# Designing a minibinder for an NTF2 fold immunity protein

The target is an NTF2 fold immunity protein domain-containing protein from Pseudomonadota, possibly represented here by a single domain. Its binding site centres on a strand that pairs with the third strand of a 76-residue minibinder, with hydrophobic and charged side chains nearby.

Target sequence: MFAKDVFICFMNEMYEWESYAIDIGLVDNIEKHRKIVKNIFNKYCTSKDRKRGKPNILSASAISNYDLSTQPIYNIEDKDKKLIIYTKQTNKAENNFRYTLILRNGKWLIDKKEISYDDGENWEKSIL

Starting binder: GVYVGLLNSEETGEEYFSIFVTTDDHPLVFVMDVDGDPEAVLEELKNSMPPEEAEEIYAEVLRQMEEVEAAAAAAQ

Computed backbone of the complex, before any changes:
């Protein structure tokens, strides 16, 4: 599976989960939601202790940060064992995100997300 | 507004914060273990709004988390 496909699949599965969580209620089904999100992260992301991120903390918003139709890819930097995907929100915030994928044991995995408030001049860590 | 509650998982018995941030156009819901790092809420808010607004909401989240914990302790 190519790195770009891994990223797209992750975003789509997270968007589907988030929509489901909003529909049935995140709070009422916590352990079910934690299991679903853990399985998605195990599939597409590096094995990290994401204490500030999912699945340790669950969140859902009606205005999704996983919806690629409102956060399209505008650039991809391809390195040998590293790929960086850039997206930009089409909403009024117009934040830029970048996602670093790494090749590990023959599998492309998402390692981190970063945010820029100034159109890519400065980057800060962000939560997947 | 900001609405923080404590709840228990029926499956594990563990306590969780439920954090609901409501605006007309931008409701956010968080679920977090009571020993979780609340700065995760701030980082997620910053993805959705200007940093200054996120900081104001975060301060209210922290205040309410202390209130619900104090209320739970007093009821013990």
């Amino acid at each position: 599976m190519f790195a770009k496909d891994v990223f797209i699949c992750f975003m789509n599965e997270m968007y589907e989960w988030e929509s489901y969580a909003i529909d049935i209620g995140l709070v009422d089904n916590i352990e079910k939601h934690r299991k679903i999100v853990k399985n998605i992260f195990n599939k597409y992301c590096t094995s990290k202790d994401r204490k500030r991120g999912k699945p340790n903390i669950l969140s859902a918003s009606a205005i999704s940060n996983y919806d690629l139709s409102t956060q399209p890819i505008y650039n991809i930097e391809d390195k040998d064992k590293k790929l960086i995907i850039y997206t930009k929100q089409t909403n009024k915030a117009e934040n830029n995100f970048r996602y670093t994928l790494i090749l590990r044991n023959g599998k492309w995995l998402i390692d981190k997300k970063e945010i820029s408030y100034d159109d890519g001049e400065n980057w800060e860590k962000s939560i997947l | 507004g900001v609405y923080v509650g404590l709840l228990n998982s029926e499956e594990t018995g563990e306590e969780y914060f439920s954090i609901f941030v409501t605006t007309d156009d931008h409701p956010l819901v968080f679920v977090m273990d009571v020993d979780g790092d609340p700065e995760a809420v701030l980082e997620e808010l910053k993805n959705s709004m200007p940093p200054e607004e996120a900081e104001e909401i975060y301060a209210e989240v922290l205040r309410q988390m202390e209130e619900v914990e104090a209320a739970a302790a007093a009821a013990q």

However plausible they look, the structures and binding effects here are computed, not measured. Each step alters the running best, initially the starting binder, and replacements carry forward only when they improve on it. Target residues are labelled as such; all others belong to the binder.

## Step 1: Glu43 to Gln

Q: Glu43, in the first helix, forms a salt bridge with target Arg52 and rests against target Ile127. Is it true that Glu43 to Gln would leave predicted binding unaffected?

A: Yes, essentially unaffected, so Glu43 stays. Glutamine still meets target Ile127 but loses the salt bridge, which suggests that this charge pair adds little.

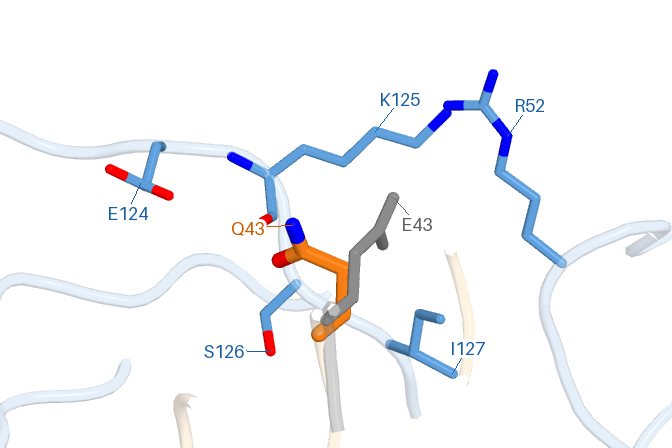
Glu43 to Gln, with the old side chain gray, the new one orange, and target residues, including Arg52 and Ile127, blue. Throughout, dashed lines are the polar contacts of just the one model drawn; only those that persist from model to model count as bonds in the text.

## Step 2: Glu43 to Leu

Q: Glu43 still lies by target Arg52 and Ile127. Is the Glu43 to Leu variant predicted to be a stronger binder?

A: Yes, stronger, and it becomes the running best. Leucine nestles against target Arg52 and Ile127, and Glu44 now reaches that isoleucine too. A hydrophobic side chain probably suits the isoleucine and the arginine's hydrocarbon stem better than a polar one.

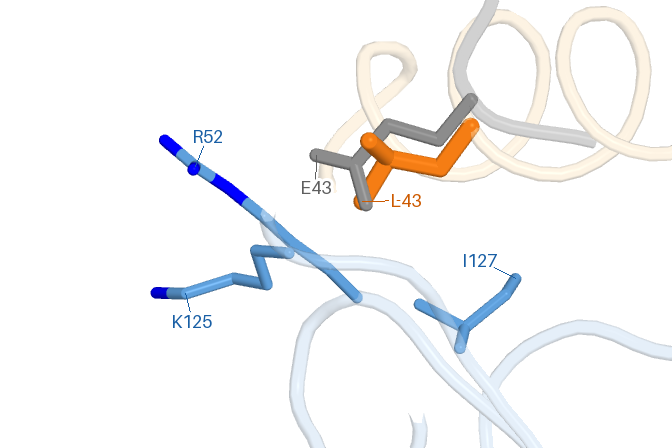
Glu43 to Leu beside target Arg52, Lys125 and Ile127.

## Step 3: Val31 to Met

Q: Val31, in the third strand, contacts target Leu26, Val27, Ile30 and Leu58, pairing backbones with the last. Could Val31 to Met give a tighter predicted hold?

A: No, the modelled hold stays similar, and Val31 remains. Methionine keeps the backbone pairing and contacts target Leu26, Val27 and Ile30. Its flexibility may let it adapt to this hydrophobic patch.

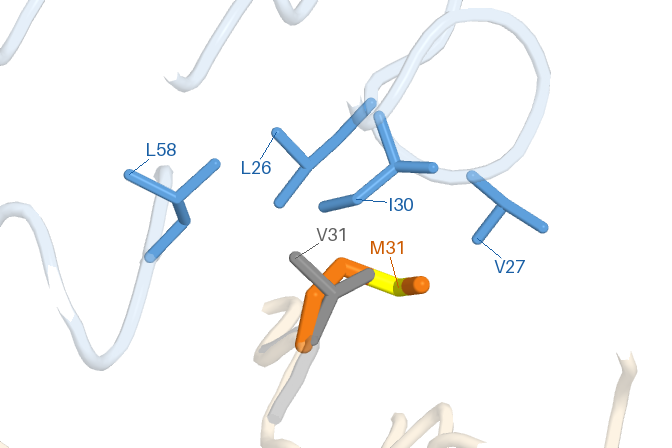
Val31 to Met among target Leu26, Val27, Ile30 and Leu58.

## Step 4: Tyr16 to Gln and Val29 to Gln

Q: Second-strand Tyr16 touches target Ile30 and hydrogen-bonds to target Val27's backbone. Third-strand Val29 touches target Leu26 and pairs backbones with target Ala60. In the model, does changing both to Gln tighten or loosen the complex?

A: It loosens the modelled complex, so neither is kept. Gln16 only grazes the target, Gln29 adds a hydrogen bond to target Leu26's backbone, and Asp33 loses its salt bridge with target Arg34. Poorer cover of the hydrophobic patch is a likely cause, though neither replacement is isolated.

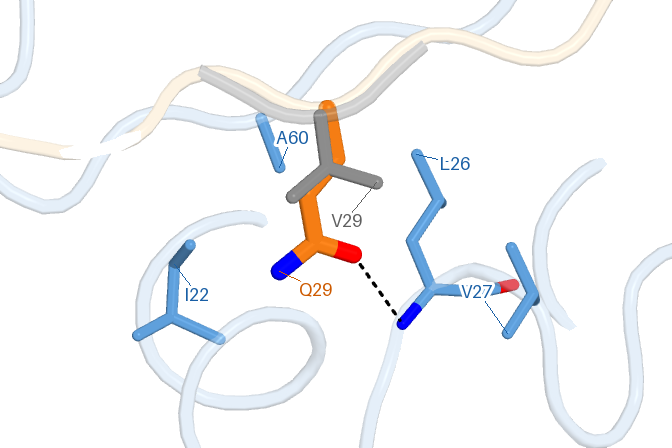
Val29 to Gln near target Leu26, Val27 and Ala60.

## Step 5: Ser9 to Asn and Ser48 to Asp

Q: First-strand Ser9 skims target Ile30 and Glu31, while first-helix Ser48 hydrogen-bonds to target Asn65. Is the predicted effect of Ser9 to Asn with Ser48 to Asp on affinity positive, negative, or null?

A: Positive, and both join the running best. Asn9 hydrogen-bonds to target Glu31. Asp48 keeps serine's hydrogen bond and adds a salt bridge with target Lys92. Longer reach, complementary charge or both may explain the gain.

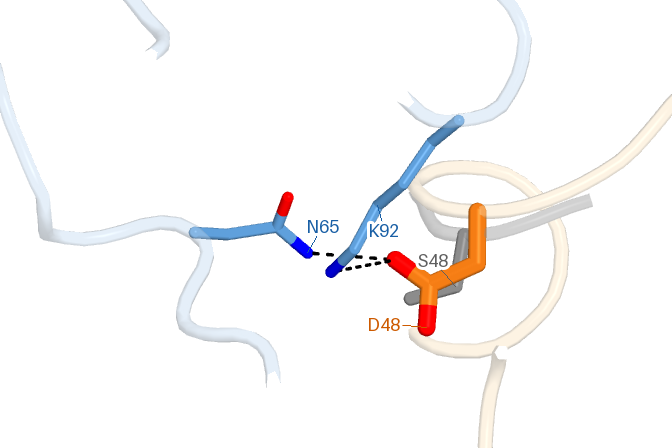
Ser48 to Asp beside target Asn65 and Lys92.

## Step 6: Val29 to Leu

Q: Val29 now sits against target Leu26 and Ala60. Is it true that Val29 to Leu would leave computed binding unaffected?

A: Yes, essentially unaffected, and Val29 stays. Leucine retains the backbone pairing and the contact with target Leu26, but no longer nestles against target Ala60. Extra bulk seems to offer nothing here.

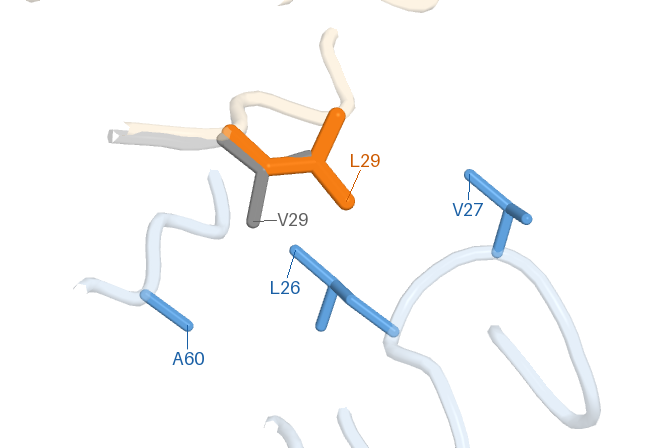
Val29 to Leu near target Leu26, Val27 and Ala60.

## Step 7: Val29 to Thr and Leu43 to Met

Q: Val29 meets target Leu26 and Ala60, and Leu43 meets target Arg52 and Ile127. Is the variant with Val29 to Thr and Leu43 to Met a stronger predicted binder?

A: No, it is expected to bind about as well, and neither is kept. Thr29 preserves the backbone pairing and touches target Leu26. Met43 leaves target Arg52 to lie along target Lys125, Ser126 and Ile127, perhaps an even trade.

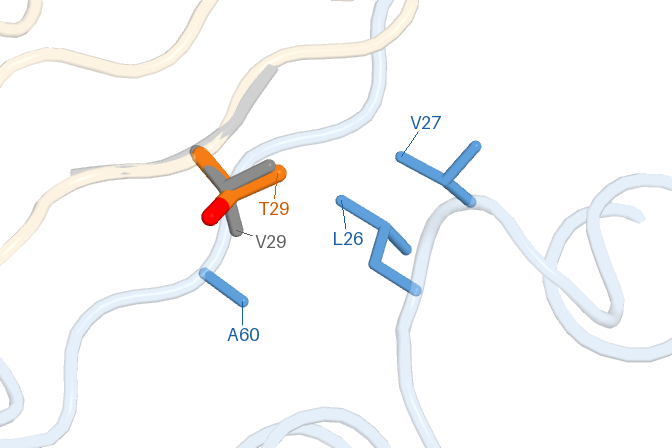
Val29 to Thr near target Leu26, Val27 and Ala60.

## Step 8: Asp25 to Tyr

Q: Asp25, in a loop, only brushes target Ile63. Could Asp25 to Tyr give a tighter modelled hold?

A: No, the predicted hold stays similar, so Asp25 remains. Tyrosine makes the same glancing contact, suggesting a position too peripheral to matter much.

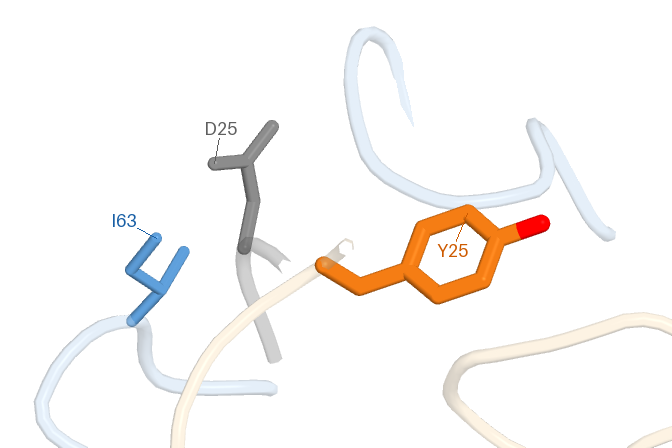
Asp25 to Tyr near target Ile63.

## Step 9: Phe30 to Val

Q: Phe30, in the third strand, lies against target Ser59. In the model, does Phe30 to Val tighten or loosen the complex?

A: Neither; the modelled complex is about as tight, and Phe30 stays. Valine hardly reaches the target, and some neighbouring contacts lapse. Pro27 gains a backbone hydrogen bond with target Ala62, which may compensate.

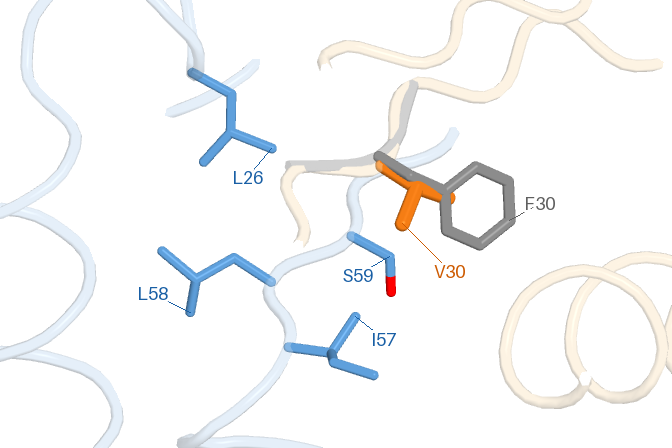
Phe30 to Val beside target Ile57, Leu58 and Ser59.

## Step 10: Phe20 to Tyr and Asp37 to Glu

Q: Second-strand Phe20 grazes target Val27, and loop residue Asp37 forms a salt bridge with target Arg52. Is the predicted effect of Phe20 to Tyr with Asp37 to Glu on affinity positive, negative, or null?

A: Essentially null, so neither carries forward. Tyr20 settles against target Val27, while Glu37 touches target Lys51 and Arg52 without a salt bridge. Gains and losses may cancel.

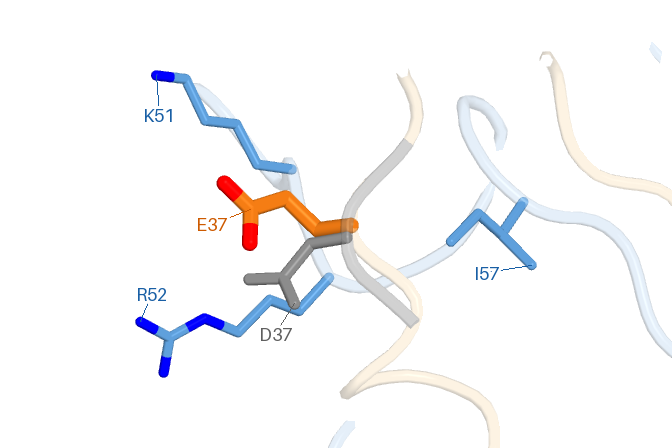
Asp37 to Glu near target Lys51, Arg52 and Ile57.

## Step 11: Phe20 to Tyr and Leu43 to Trp

Q: Phe20 skims target Val27, and Leu43 contacts target Arg52 and Ile127. Would Phe20 to Tyr with Leu43 to Trp leave predicted binding unaffected?

A: Yes, essentially unaffected, and the running best stands. Tyr20 scarcely meets target Val27 this time. Trp43 lies along target Lys125, Ser126 and Ile127, as methionine does, so this spot seems to accept hydrophobic side chains of varied size.

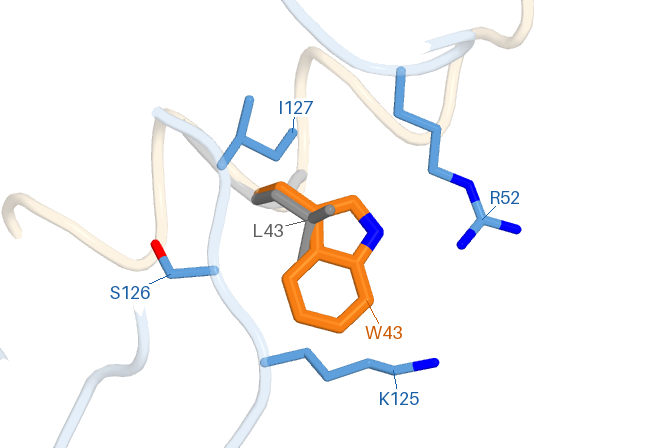
Leu43 to Trp beside target Arg52, Lys125, Ser126 and Ile127.

## Step 12: Met32 to Lys and Asp48 to Ser

Q: Third-strand Met32 rests against target Ile57, and Asp48 engages target Asn65 and Lys92. Is the variant with Met32 to Lys and Asp48 to Ser a stronger predicted binder?

A: No, it is predicted to be weaker and is dropped. Lys32 still touches target Ile57 and Ser48 still bonds to target Asn65, but the salt bridge to target Lys92 disappears, as does Asp33's to target Arg34. Those losses, or a charge placed beside an isoleucine, could be responsible.

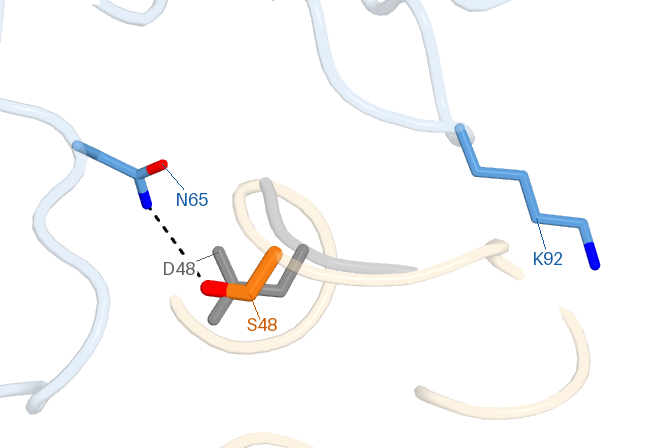
Asp48 to Ser beside target Asn65 and Lys92.

## Step 13: Val31 to Phe

Q: Val31 fits against target Leu26, Val27 and Ile30 and pairs backbones with target Leu58. Could Val31 to Phe give a tighter predicted hold?

A: No, a looser predicted hold, so Val31 stays. Phenylalanine has the same partners, so the contacts do not explain the drop. Its rigid ring may crowd a space that valine and flexible methionine can fit.

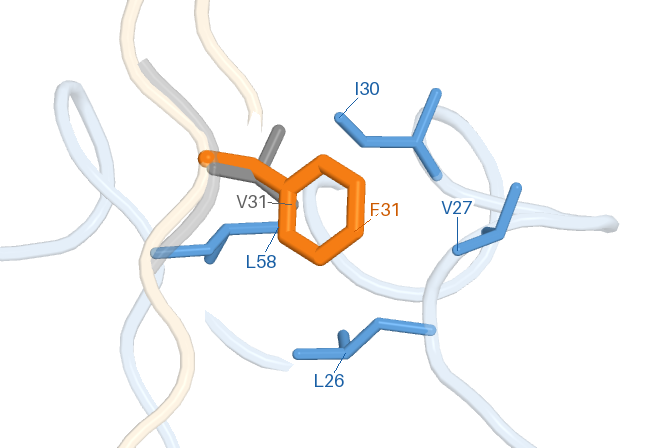
Val31 to Phe among target Leu26, Val27, Ile30 and Leu58.

## Step 14: Glu11 to Gln

Q: Glu11, in a loop, leans on target Glu31. In the model, does Glu11 to Gln tighten or loosen the complex?

A: Neither; modelled binding hardly changes, and Glu11 remains. Glutamine keeps the contact, suggesting that any repulsion between the glutamates costs little.

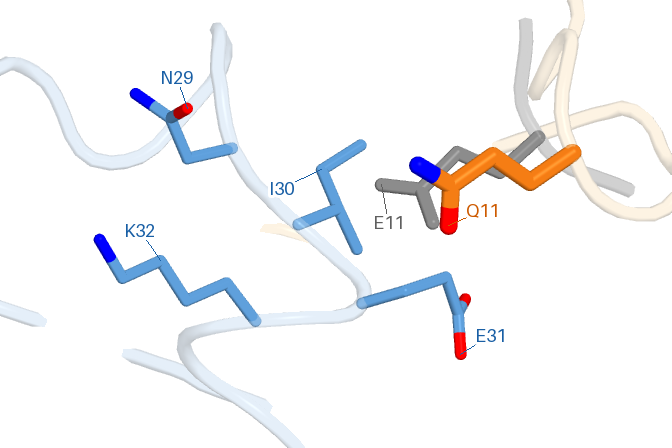
Glu11 to Gln near target Asn29, Ile30, Glu31 and Lys32.

## Step 15: Asn47 to Gln

Q: First-helix Asn47 touches target Phe97, hydrogen-bonds to target Ser126, and bonds through its backbone to target Gln89 and Asn95. Is the predicted effect of Asn47 to Gln on affinity positive, negative, or null?

A: Positive, giving a new running best. Glutamine hydrogen-bonds to target Lys113 instead of target Ser126 and keeps the other contacts. Its extra carbon probably brings the amide to a better-placed partner.

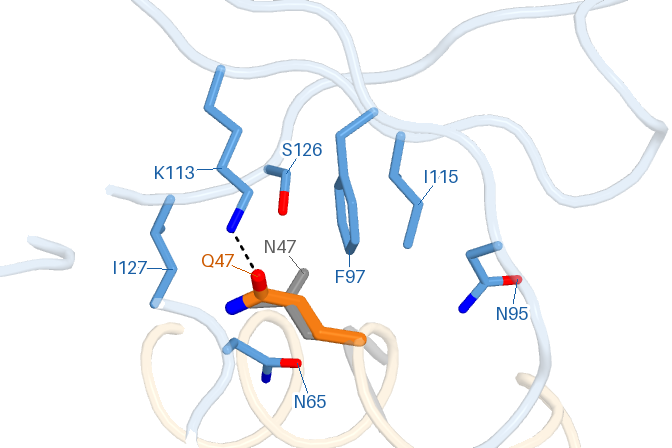
Asn47 to Gln among target Asn95, Phe97, Lys113 and Ser126.

## Step 16: Tyr16 to Phe

Q: Tyr16 now just rests against target Ile30. Is the Tyr16 to Phe variant predicted to be a stronger binder?

A: No, it binds about as well in the model, and Tyr16 stays. Phenylalanine contacts target Val27 and Ile30, suggesting that the ring suffices without its hydroxyl.

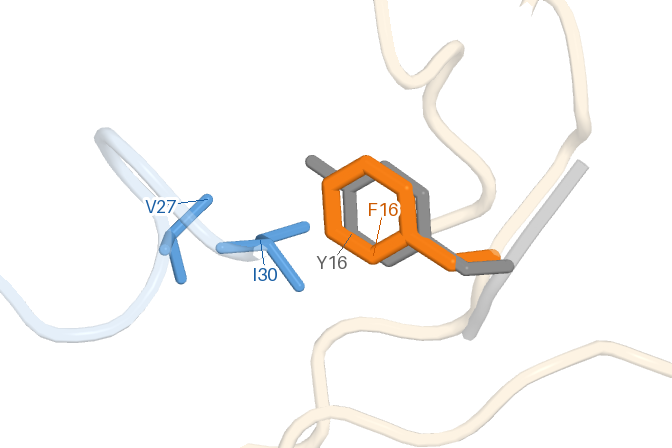
Tyr16 to Phe beside target Val27 and Ile30.

## The overall best design

The best design comes from step 15 and carries Ser9 to Asn, Glu43 to Leu, Asn47 to Gln and Ser48 to Asp. It is predicted to bind far better than the starting binder, and its interface is modelled with confidence.

Final binder: GVYVGLLNNEETGEEYFSIFVTTDDHPLVFVMDVDGDPEAVLLELKQDMPPEEAEEIYAEVLRQMEEVEAAAAAAQ

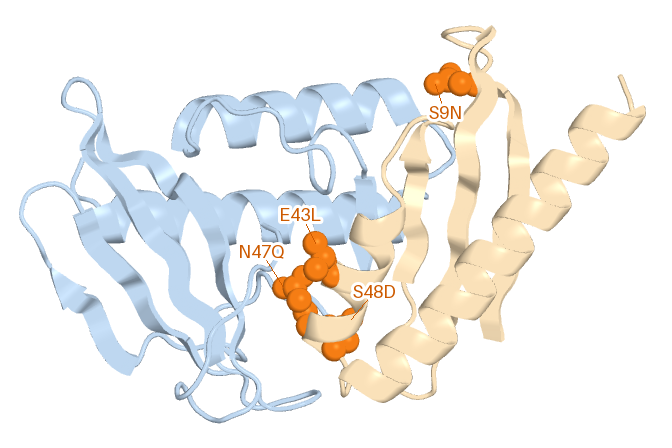
The whole final complex, with the target pale blue, the binder pale orange and side chains that differ from the start as orange spheres.

## What this target wants from a binder

The predictions favor a binder strand whose positions 29 and 31 pair backbones with target Ala60 and Leu58 while covering target Leu26, Val27 and Ile30. Valine serves at both, supported by an aromatic ring at 16. Around this core, Met32 meets target Ile57, and Asp33, Asp37 and Glu39 complement target Arg34 and Arg52.

Along the first helix, the predictions favor a hydrophobic residue at 43 against target Ile127, and glutamine at 47 reaching target Lys113. Aspartate at 48, facing target Lys92, and first-strand asparagine at 9, facing target Glu31, are favored together, with their separate shares unknown.

The predictions argue against phenylalanine at 31, against glutamine at both 16 and 29, and against combining lysine at 32 with serine at 48.